# Reading a Binding Site Through One Nanobody Loop

An aspartate on a strand of the target, sitting close to a glutamate from a neighboring helix, gives this site its most distinctive feature: a patch of negative charge bordered by arginines. The target is holo-[acyl-carrier-protein] synthase, the enzyme that attaches the phosphopantetheine arm to acyl carrier proteins. The binder is a nanobody.

Target sequence: MKVIGIGIDVVEVDRIKSSVEEFSERFLNRVFTKSEQEYCHKQKMPELHLAARFAAKEAVAKAFGTGIGTELGWLDMEILRKESGEPEVQLRGDAKEYARQRRVKQIMVSLTHAKQYAAANAVILGT

Starting nanobody sequence: QVQLVESGGGLVQAGGSLRLSCAASRRVSSLYSMAWFRQAPGKEREFVAKIVLSGNRTTYGDSVKGRFTISRDNAEYLVYLQMDSLKPEDTAVYYCAASDRDSLSNAEFIYKYWGQGTQVTVSS

Co-folded model of the target and the binder:
């Protein structure tokens, strides 16, 4: 098992808040799955959780070394929580096949936020 | 705190060429990327072209690939969109946009700074 790639991203929470205000459902539905939106909406400060997931998806794309688009779309990545509370990335659709072709075995992510920023990193492991 | 001003729009016949310019209020090298978007009446804003300023890497929307070229001036305040082989479906308001963050996406919501737009009309 070896590291195929690593990615990191940091985003201003206010950027995410402004995107929701300016683009509304266009932004939310293009970036987040319905499950992600439902989870974040239930939280005390939804914008923090949205920002963290935004950063996580950017970090995963950077770890793959590809753009967010055809092979790895915003909605092809879903940030879930394990029973332990740890974040997990689930790939869907074409991204799942793309990861198999790249011999990816595991994608690890970590997320954090403070008042003004959310950040995430991703490590891709494979053979 | 970056102001962007587009120019060079106008009326042109199909098959013709037009060059748009975007002037930034400060050096474009202090930004991460600059892009062109367009919006036809009743449609959503569409990505046209992007240049990542470190190394001048370019990306194009499928509908303009091979016909449009994004570039920047060596004076570091101007970005251009050269539009060749224009078609009536290229008729739109063209917007210059800029981002100060590292992102691999071409989506409009990653761009923080926007110009007012310049009209391009391609007649048959």
């Amino acid at each position: 098992m070896k590291v195929i790639g690593i990615g990191i991203d940091v985003v201003e929470v206010d950027r995410i808040k402004s995107s929701v205000e300016e683009f509304s459902e266009r932004f939310l539905n293009r970036v987040f799955t319905k499950s992600e939106q439902e989870y974040c909406h239930k939280q005390k400060m939804p914008e923090l959780h949205l920002a963290a997931r935004f950063a996580a998806k950017e970090a995963v794309a950077k770890a793959f070394g590809t753009g967010i688009g055809t092979e790895l779309g915003w909605l092809d990545m879903e940030i879930l929580r394990k029973e332990s509370g740890e974040p997990e990335v689930q790939l869907r659709g074409d991204a799942k096949e793309y990861a198999r072709q790249r011999r990816v075995k595991q994608i690890m992510v970590s997320l954090t936020h403070a008042k003004q920023y959310a950040a995430a990193n991703a490590v891709i492991l494979g053979t | 705190q970056v102001q962007l001003v587009e120019s060079g729009g106008g009326l042109v016949q199909a098959g013709g060429s037009l060059r748009l310019s975007c002037a930034a209020s400060r050096r474009v090298s202090s930004l991460y990327s600059m892009a062109w978007f367009r919006q036809a009446p009743g449609k959503e804003r569409e990505f046209v072209a992007k240049i990542v300023l470190s190394g001048n890497r370019t990306t194009y929307g499928d509908s303009v690939k091979g016909r449009f070229t994004i570039s920047r001036d060596n004076a570091e305040y101007l970005v251009y969109l050269q539009m060749d082989s224009l078609k009536p479906e290229d008729t739109a308001v063209y917007y210059c946009a800029a981002s100060d963050r590292d992102s691999l996406s071409n989506a409009e919501f990653i761009y923080k700074y926007w110009g007012q737009g310049t009209q391009v009309t391609v007649s048959s």

Numbering simply counts along each chain, not by an antibody scheme. The aspartate is target D9 and the glutamate is E58. Around them lie target arginines R15, R26 and R30, the lysine K62, and a greasy pocket formed by F23, F27, V31, F54 and W74.

The nanobody reaches all of this with its third loop, CDR3. Binder R101 pairs with D9 and E58, F109 fills the greasy pocket, and E108 pairs with R26. Every complex here is a computer model, and every binding result is a prediction drawn from such models, not a measurement. Each mutant is compared with the reference, the best design so far.

## 1. E108->Q + I110->Y

Binder E108 rests on target F23 and forms a salt bridge with R26, while the backbone of I110 hydrogen-bonds to R15. What happens when the acid becomes a neutral amide and the isoleucine a larger, polar ring?

Predicted affinity falls, and the reference stays. The model places neither new side chain with confidence. Losing the charge opposite R26 may contribute, but the two substitutions cannot be separated here.

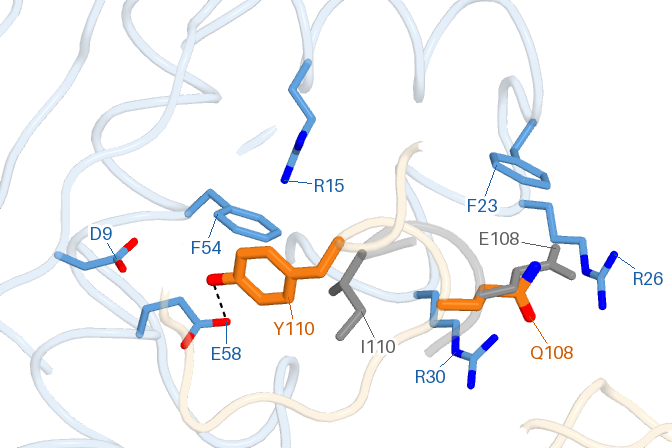
Close-up of E108->Q + I110->Y, with old side chains gray, new ones orange, and target residues D9, R15, F23, R26, R30, F54 and E58 blue. The close-ups each come from a single predicted structure, whose polar contacts are dashed; some don't hold up in repeat predictions, and the text doesn't count them.

## 2. E108->D

Does the acid at binder position 108, which touches F23 and pairs with R26, need its full length? This substitution keeps the charge and shortens the side chain.

The mutant ranks about level with the reference, which is kept. D108 pairs with target R30 instead of R26, and neighboring F109 now also touches R30. Presumably a negative charge among these arginines matters more than which one it meets.

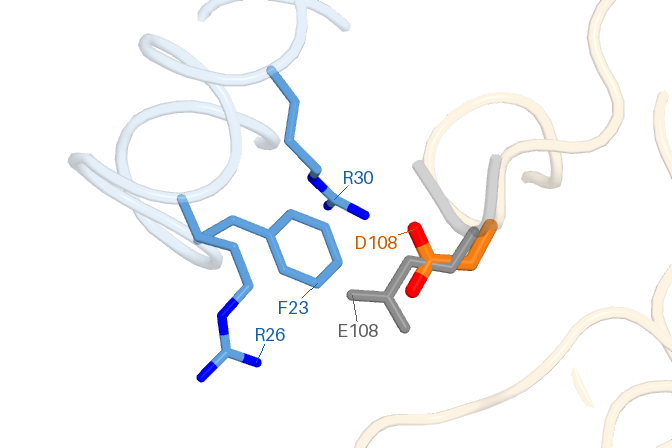
Close-up of E108->D beside target residues F23, R26 and R30.

## 3. D100->Y

Binder D100 sits near the start of the loop's contact stretch, only grazing target R15. Can an uncharged aromatic ring take its place?

This mutant ranks worse, so the reference is unchanged. Y100 has no reliably modeled position. One plausible reason is the loss of a negative charge near R15.

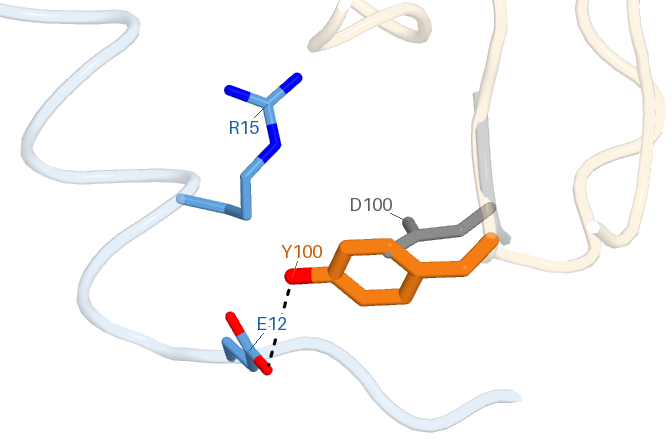
Close-up of D100->Y beside target residues E12 and R15.

## 4. A107->D

Binder A107 lies beside target R30 but makes only marginal contact with it. What does an acid do there?

Predicted affinity rises by a wide margin, and this mutant becomes the reference. D107 forms a salt bridge with R30 and a hydrogen bond to W74. Nearby, the backbone of L104 gains a hydrogen bond to E58, and F109 gains contact with R30. The likely reason is the new pairing of opposite charges.

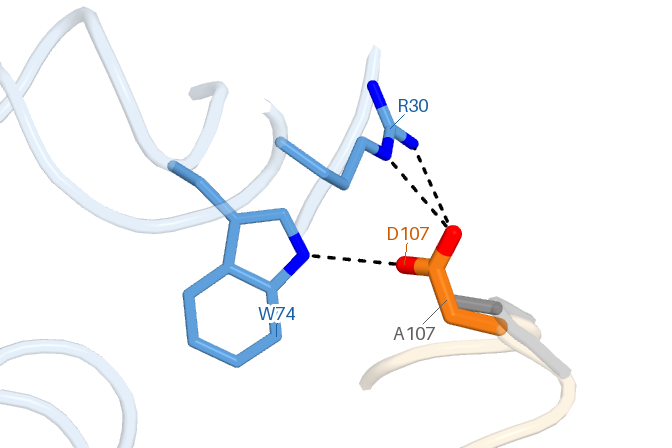
Close-up of A107->D beside target residues R30 and W74.

## 5. F109->Y

Binder F109 is surrounded by target F23, F27, R30, V31, F54 and W74. Would the same ring tolerate an added hydroxyl?

Predicted affinity is far lower; the reference holds. Y109 still touches F23, F27 and R30 but loses V31, F54 and W74. A polar group is probably a poor match for so nonpolar a pocket.

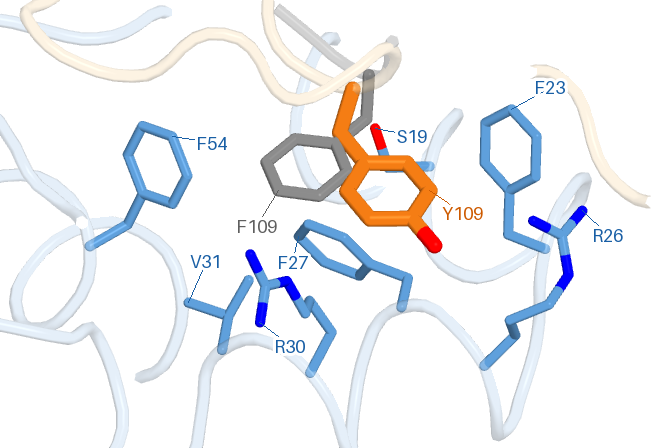
Close-up of F109->Y beside target residues S19, F23, R26, F27, R30, V31 and F54.

## 6. D107->Y

Binder D107 now holds target R30 through a salt bridge and W74 through a hydrogen bond. Could a tyrosine, able to stack and to hydrogen-bond, do the same job?

The mutant ranks far worse and is not carried forward. Y107 does lie against R30 and W74, and binder E44, in the framework, picks up a salt bridge with R30. But L104 loses its backbone hydrogen bond to E58, S105 its contact with W74, and F109 its contact with R30. Tyrosine's lack of negative charge is the likely weakness.

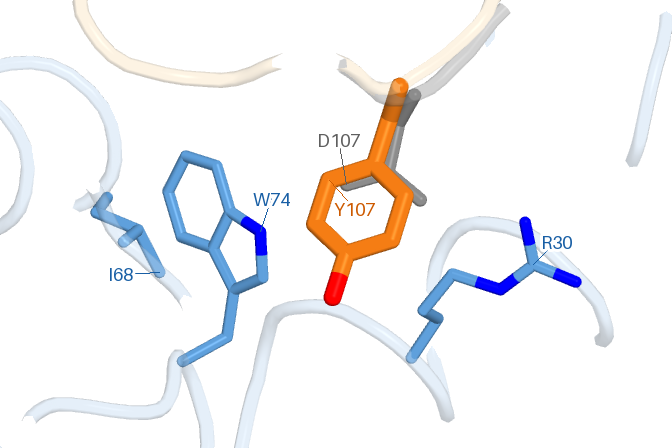
Close-up of D107->Y beside target residues R30, I68 and W74.

## 7. L104->K

Binder L104 covers target A61, K62 and G67, and its backbone hydrogen-bonds to E58. What if this greasy side chain becomes a long, positively charged one?

Predicted affinity is higher, and K104 enters the reference. Yet K104 keeps only the contact with G67, and binder D102 loses its salt bridge with K62. The one gain is S105 touching I68. These contacts do not explain the improvement.

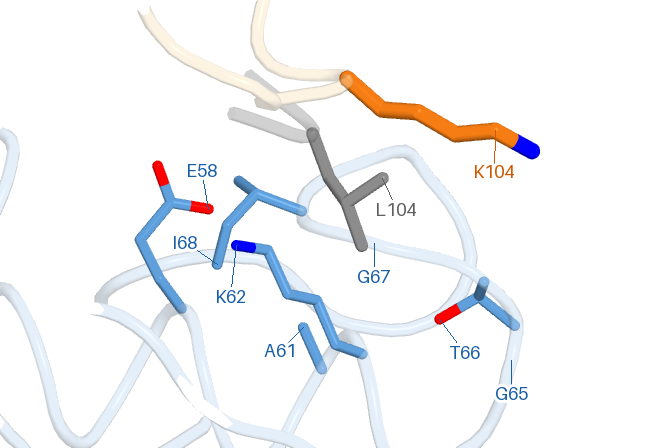
Close-up of L104->K beside target residues E58, A61, K62, G65, T66, G67 and I68.

## 8. E108->Y

Binder E108 still touches target F23 and pairs with R26. With F23 so close, might an aromatic ring serve as well as the acid?

It ranks worse than the reference, which stays in place. Y108 keeps F23 but gives up the salt bridge with R26. Elsewhere, S105 loses W74, D107 loses its packing against R30, and F109 loses F23. An uncharged ring cannot replace the charge pairing, which probably accounts for at least part of the drop.

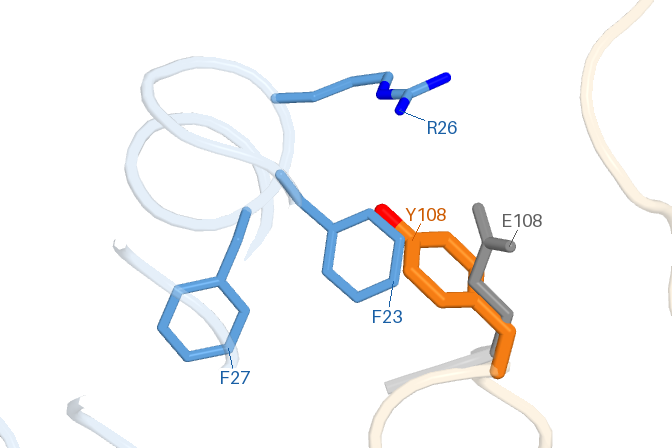
Close-up of E108->Y beside target residues F23, R26 and F27.

## 9. D100->E

In the current reference, binder D100 forms a salt bridge with target R15. Does a longer acid at this position change anything?

Predicted affinity stays about the same, and D100 is retained. E100 finds no steady partner on the target, while the backbone of F109 gains a hydrogen bond to R15. Binder R101 moves away from R15, ending both a contact and a crowding of like charges. These gains and losses may roughly cancel.

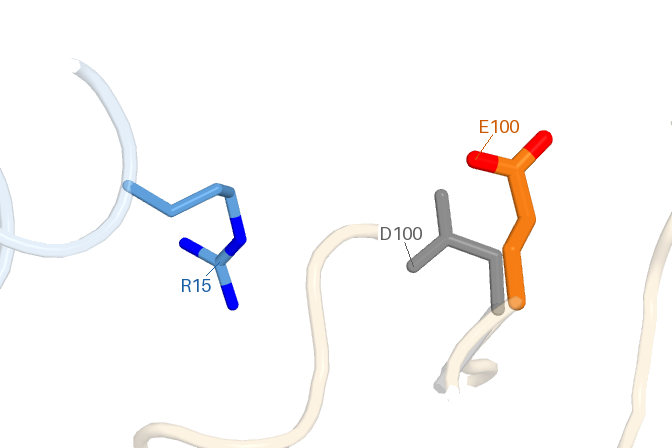
Close-up of D100->E beside target residue R15.

## 10. S105->D

Binder S105 is a small residue set against target I68 and W74. Can it become an acid, given the arginines nearby?

Predicted affinity falls steeply, leaving the reference as it was. D105 only brushes R30 and leaves I68 and W74. The backbone of D102 also loses its hydrogen bond to K62, and S103 loses its bond to E58. A charged group probably suits this largely nonpolar spot badly.

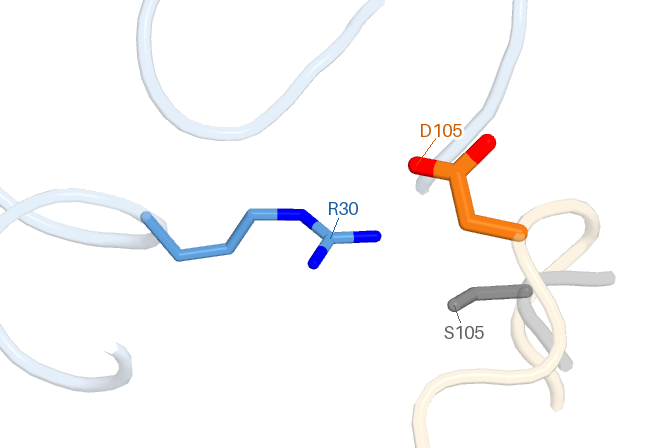
Close-up of S105->D near target residue R30, with the old binder laid onto the new pose.

## 11. D107->Y + K112->G

Binder D107 touches R30, pairs with it, and hydrogen-bonds to W74. K112, near the end of the loop, just skims target E12 and R15. What follows when both side chains are replaced?

This mutant ranks far worse, and the reference survives. Neither new residue has a confident position. Losing the acid opposite R30 is a likely cause, in line with D107->Y alone; any share due to K112->G remains unknown.

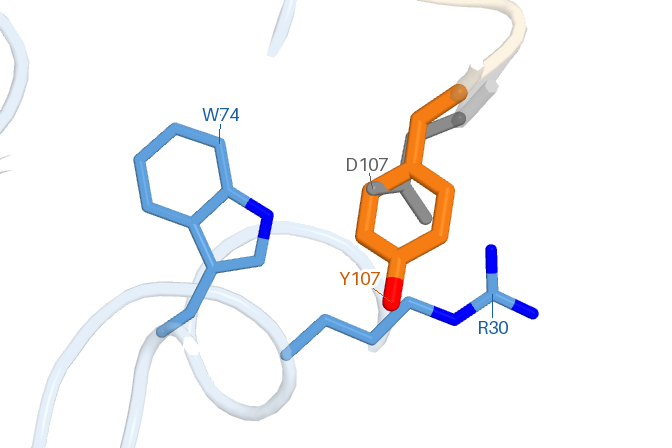
Close-up of D107->Y beside target residues R30 and W74.

## 12. D102->W

Binder D102 meets target K62 through a backbone hydrogen bond. Is there room for the largest side chain of all?

Predicted affinity is much lower, so D102 remains. W102 lies against K62, but the backbone hydrogen bond is gone and S105 loses W74. A new salt bridge between binder R45, in the framework, and target E22 does not make up for it. The sheer size of tryptophan may push the loop out of place.

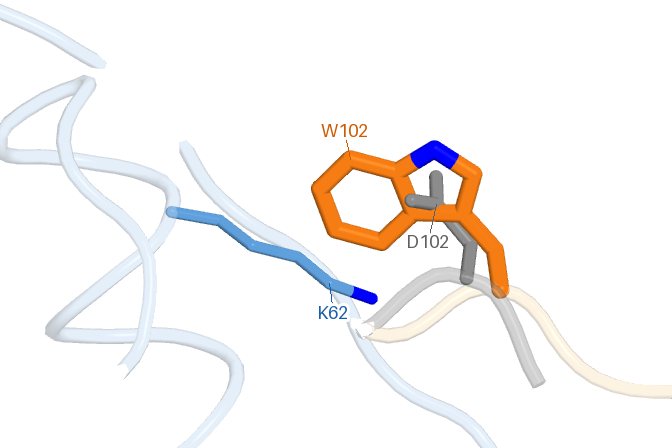
Close-up of D102->W beside target residue K62.

## 13. R101->Y + K104->A

Binder R101 forms salt bridges with D9 and E58, hydrogen-bonds to the backbone of V10, and touches V11 and R15, whose positive charge matches its own. K104 touches only G67. What if both positive charges go, one to a tyrosine and one to an alanine?

The mutant ranks better and becomes the reference. Y101 hydrogen-bonds to D9 and E58 and touches D9, V11, R15, F54 and E58. The backbone of A104 hydrogen-bonds to E58 and to the backbone of I68, and A104 touches G67 and I68. D107 loses its packing against R30. Removing a positive charge beside R15 may help, but the credit cannot be divided between the two substitutions.

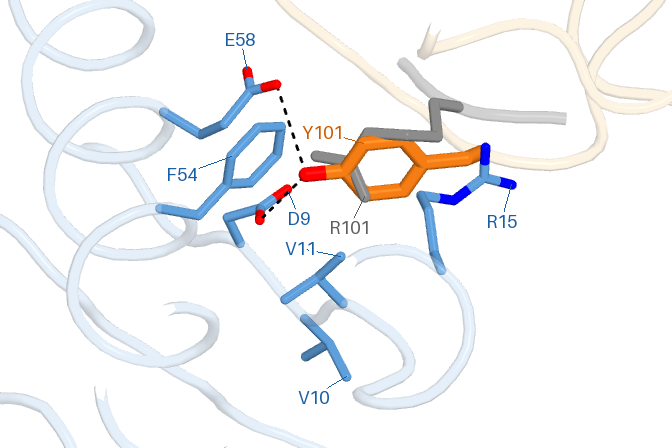
Close-up of R101->Y beside target residues D9, V10, V11, R15, F54 and E58.

## 14. I110->Y

Here the exchange at binder position 110 is made alone. The backbone of I110 hydrogen-bonds to target R15; can a tyrosine keep that bond and add more?

It can, yet predicted affinity falls sharply and the reference stands. Y110 keeps the backbone bond, touches F54 and W74, and hydrogen-bonds to E58. Meanwhile Y101 loses its hydrogen bond to E58, and F109 loses V31 and F54. The bulky ring probably competes with its neighbors for the same space.

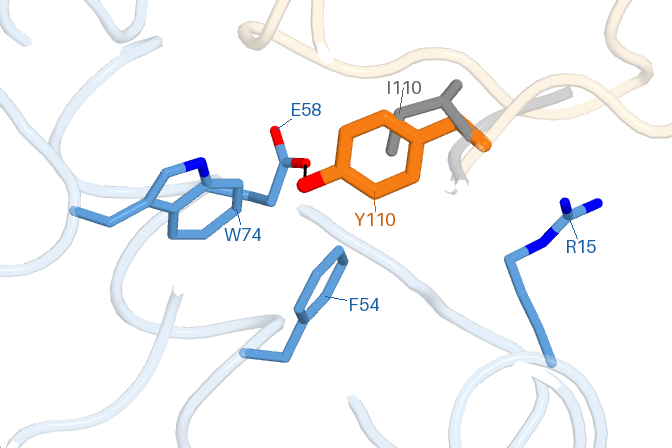
Close-up of I110->Y beside target residues R15, F54, E58 and W74.

## 15. S99->D + D102->N

Binder S99 is only marginally in contact with target R15, while D102 holds K62 through both a backbone hydrogen bond and a salt bridge. What if the acid at 102 is neutralized while a new one appears at 99?

The mutant ranks about the same, and the reference is kept. D99 forms a salt bridge with R15; N102 keeps the backbone bond but not the salt bridge. One charge pair gained for one lost may explain the balance.

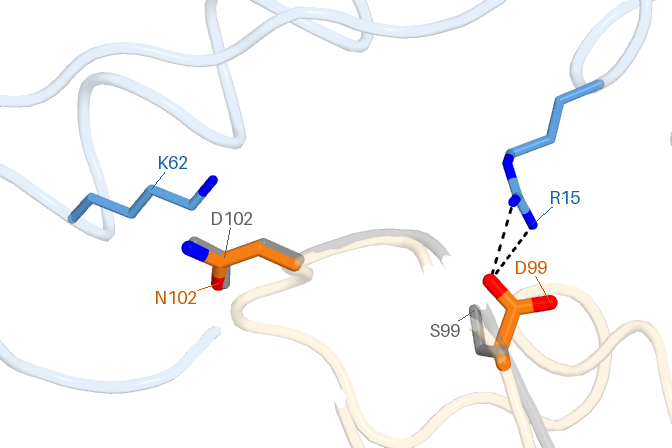
Close-up of S99->D + D102->N beside target residues R15 and K62.

## The design that remains

The best design overall is the mutant from section 13. It carries R101->Y, L104->A (reached by way of lysine) and A107->D, and it ranks far better than the start, with a confidently modeled interface.

Final nanobody sequence: QVQLVESGGGLVQAGGSLRLSCAASRRVSSLYSMAWFRQAPGKEREFVAKIVLSGNRTTYGDSVKGRFTISRDNAEYLVYLQMDSLKPEDTAVYYCAASDYDSASNDEFIYKYWGQGTQVTVSS

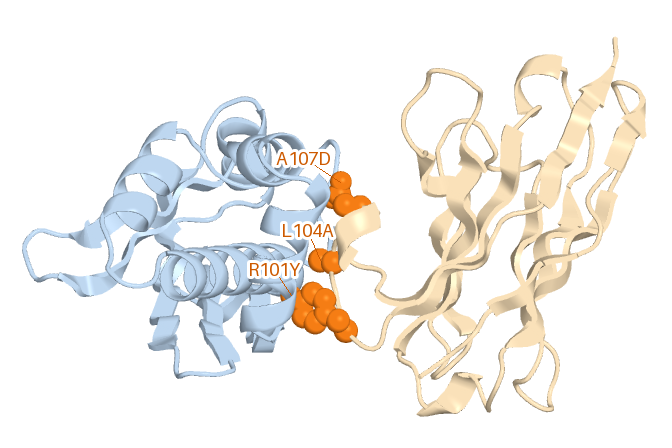
The whole final complex, target pale blue and binder pale orange, with side chains that differ from the start shown as orange spheres.

## What this target wants from a binder

The predictions favor an acid opposite each arginine. At binder position 107, aspartate facing R30 brings a large predicted gain, and tyrosine loses it. At 108, either acid serves, while tyrosine ranks worse. At 100, either acid holds level near R15, and tyrosine again ranks worse.

The greasy pocket favors phenylalanine at 109; even one added hydroxyl is predicted to be costly. Its neighbors should stay modest: isoleucine at 110 rather than tyrosine, and serine at 105 rather than aspartate. At 102, the predictions favor a side chain that preserves the backbone bond to K62. Aspartate does so, and so does asparagine, though that was tried only with a new acid at 99; tryptophan does not.

Two lessons stay tentative. Tyrosine at 101 suits the D9 and E58 patch in the model, and alanine at 104 fits beside G67 and I68, but they arrived together. Lysine at 104 also outranked leucine, for reasons the contacts leave open. Overall, the predictions advise against giving up acids that face arginines, putting polar groups in the pocket, or crowding the loop with large rings.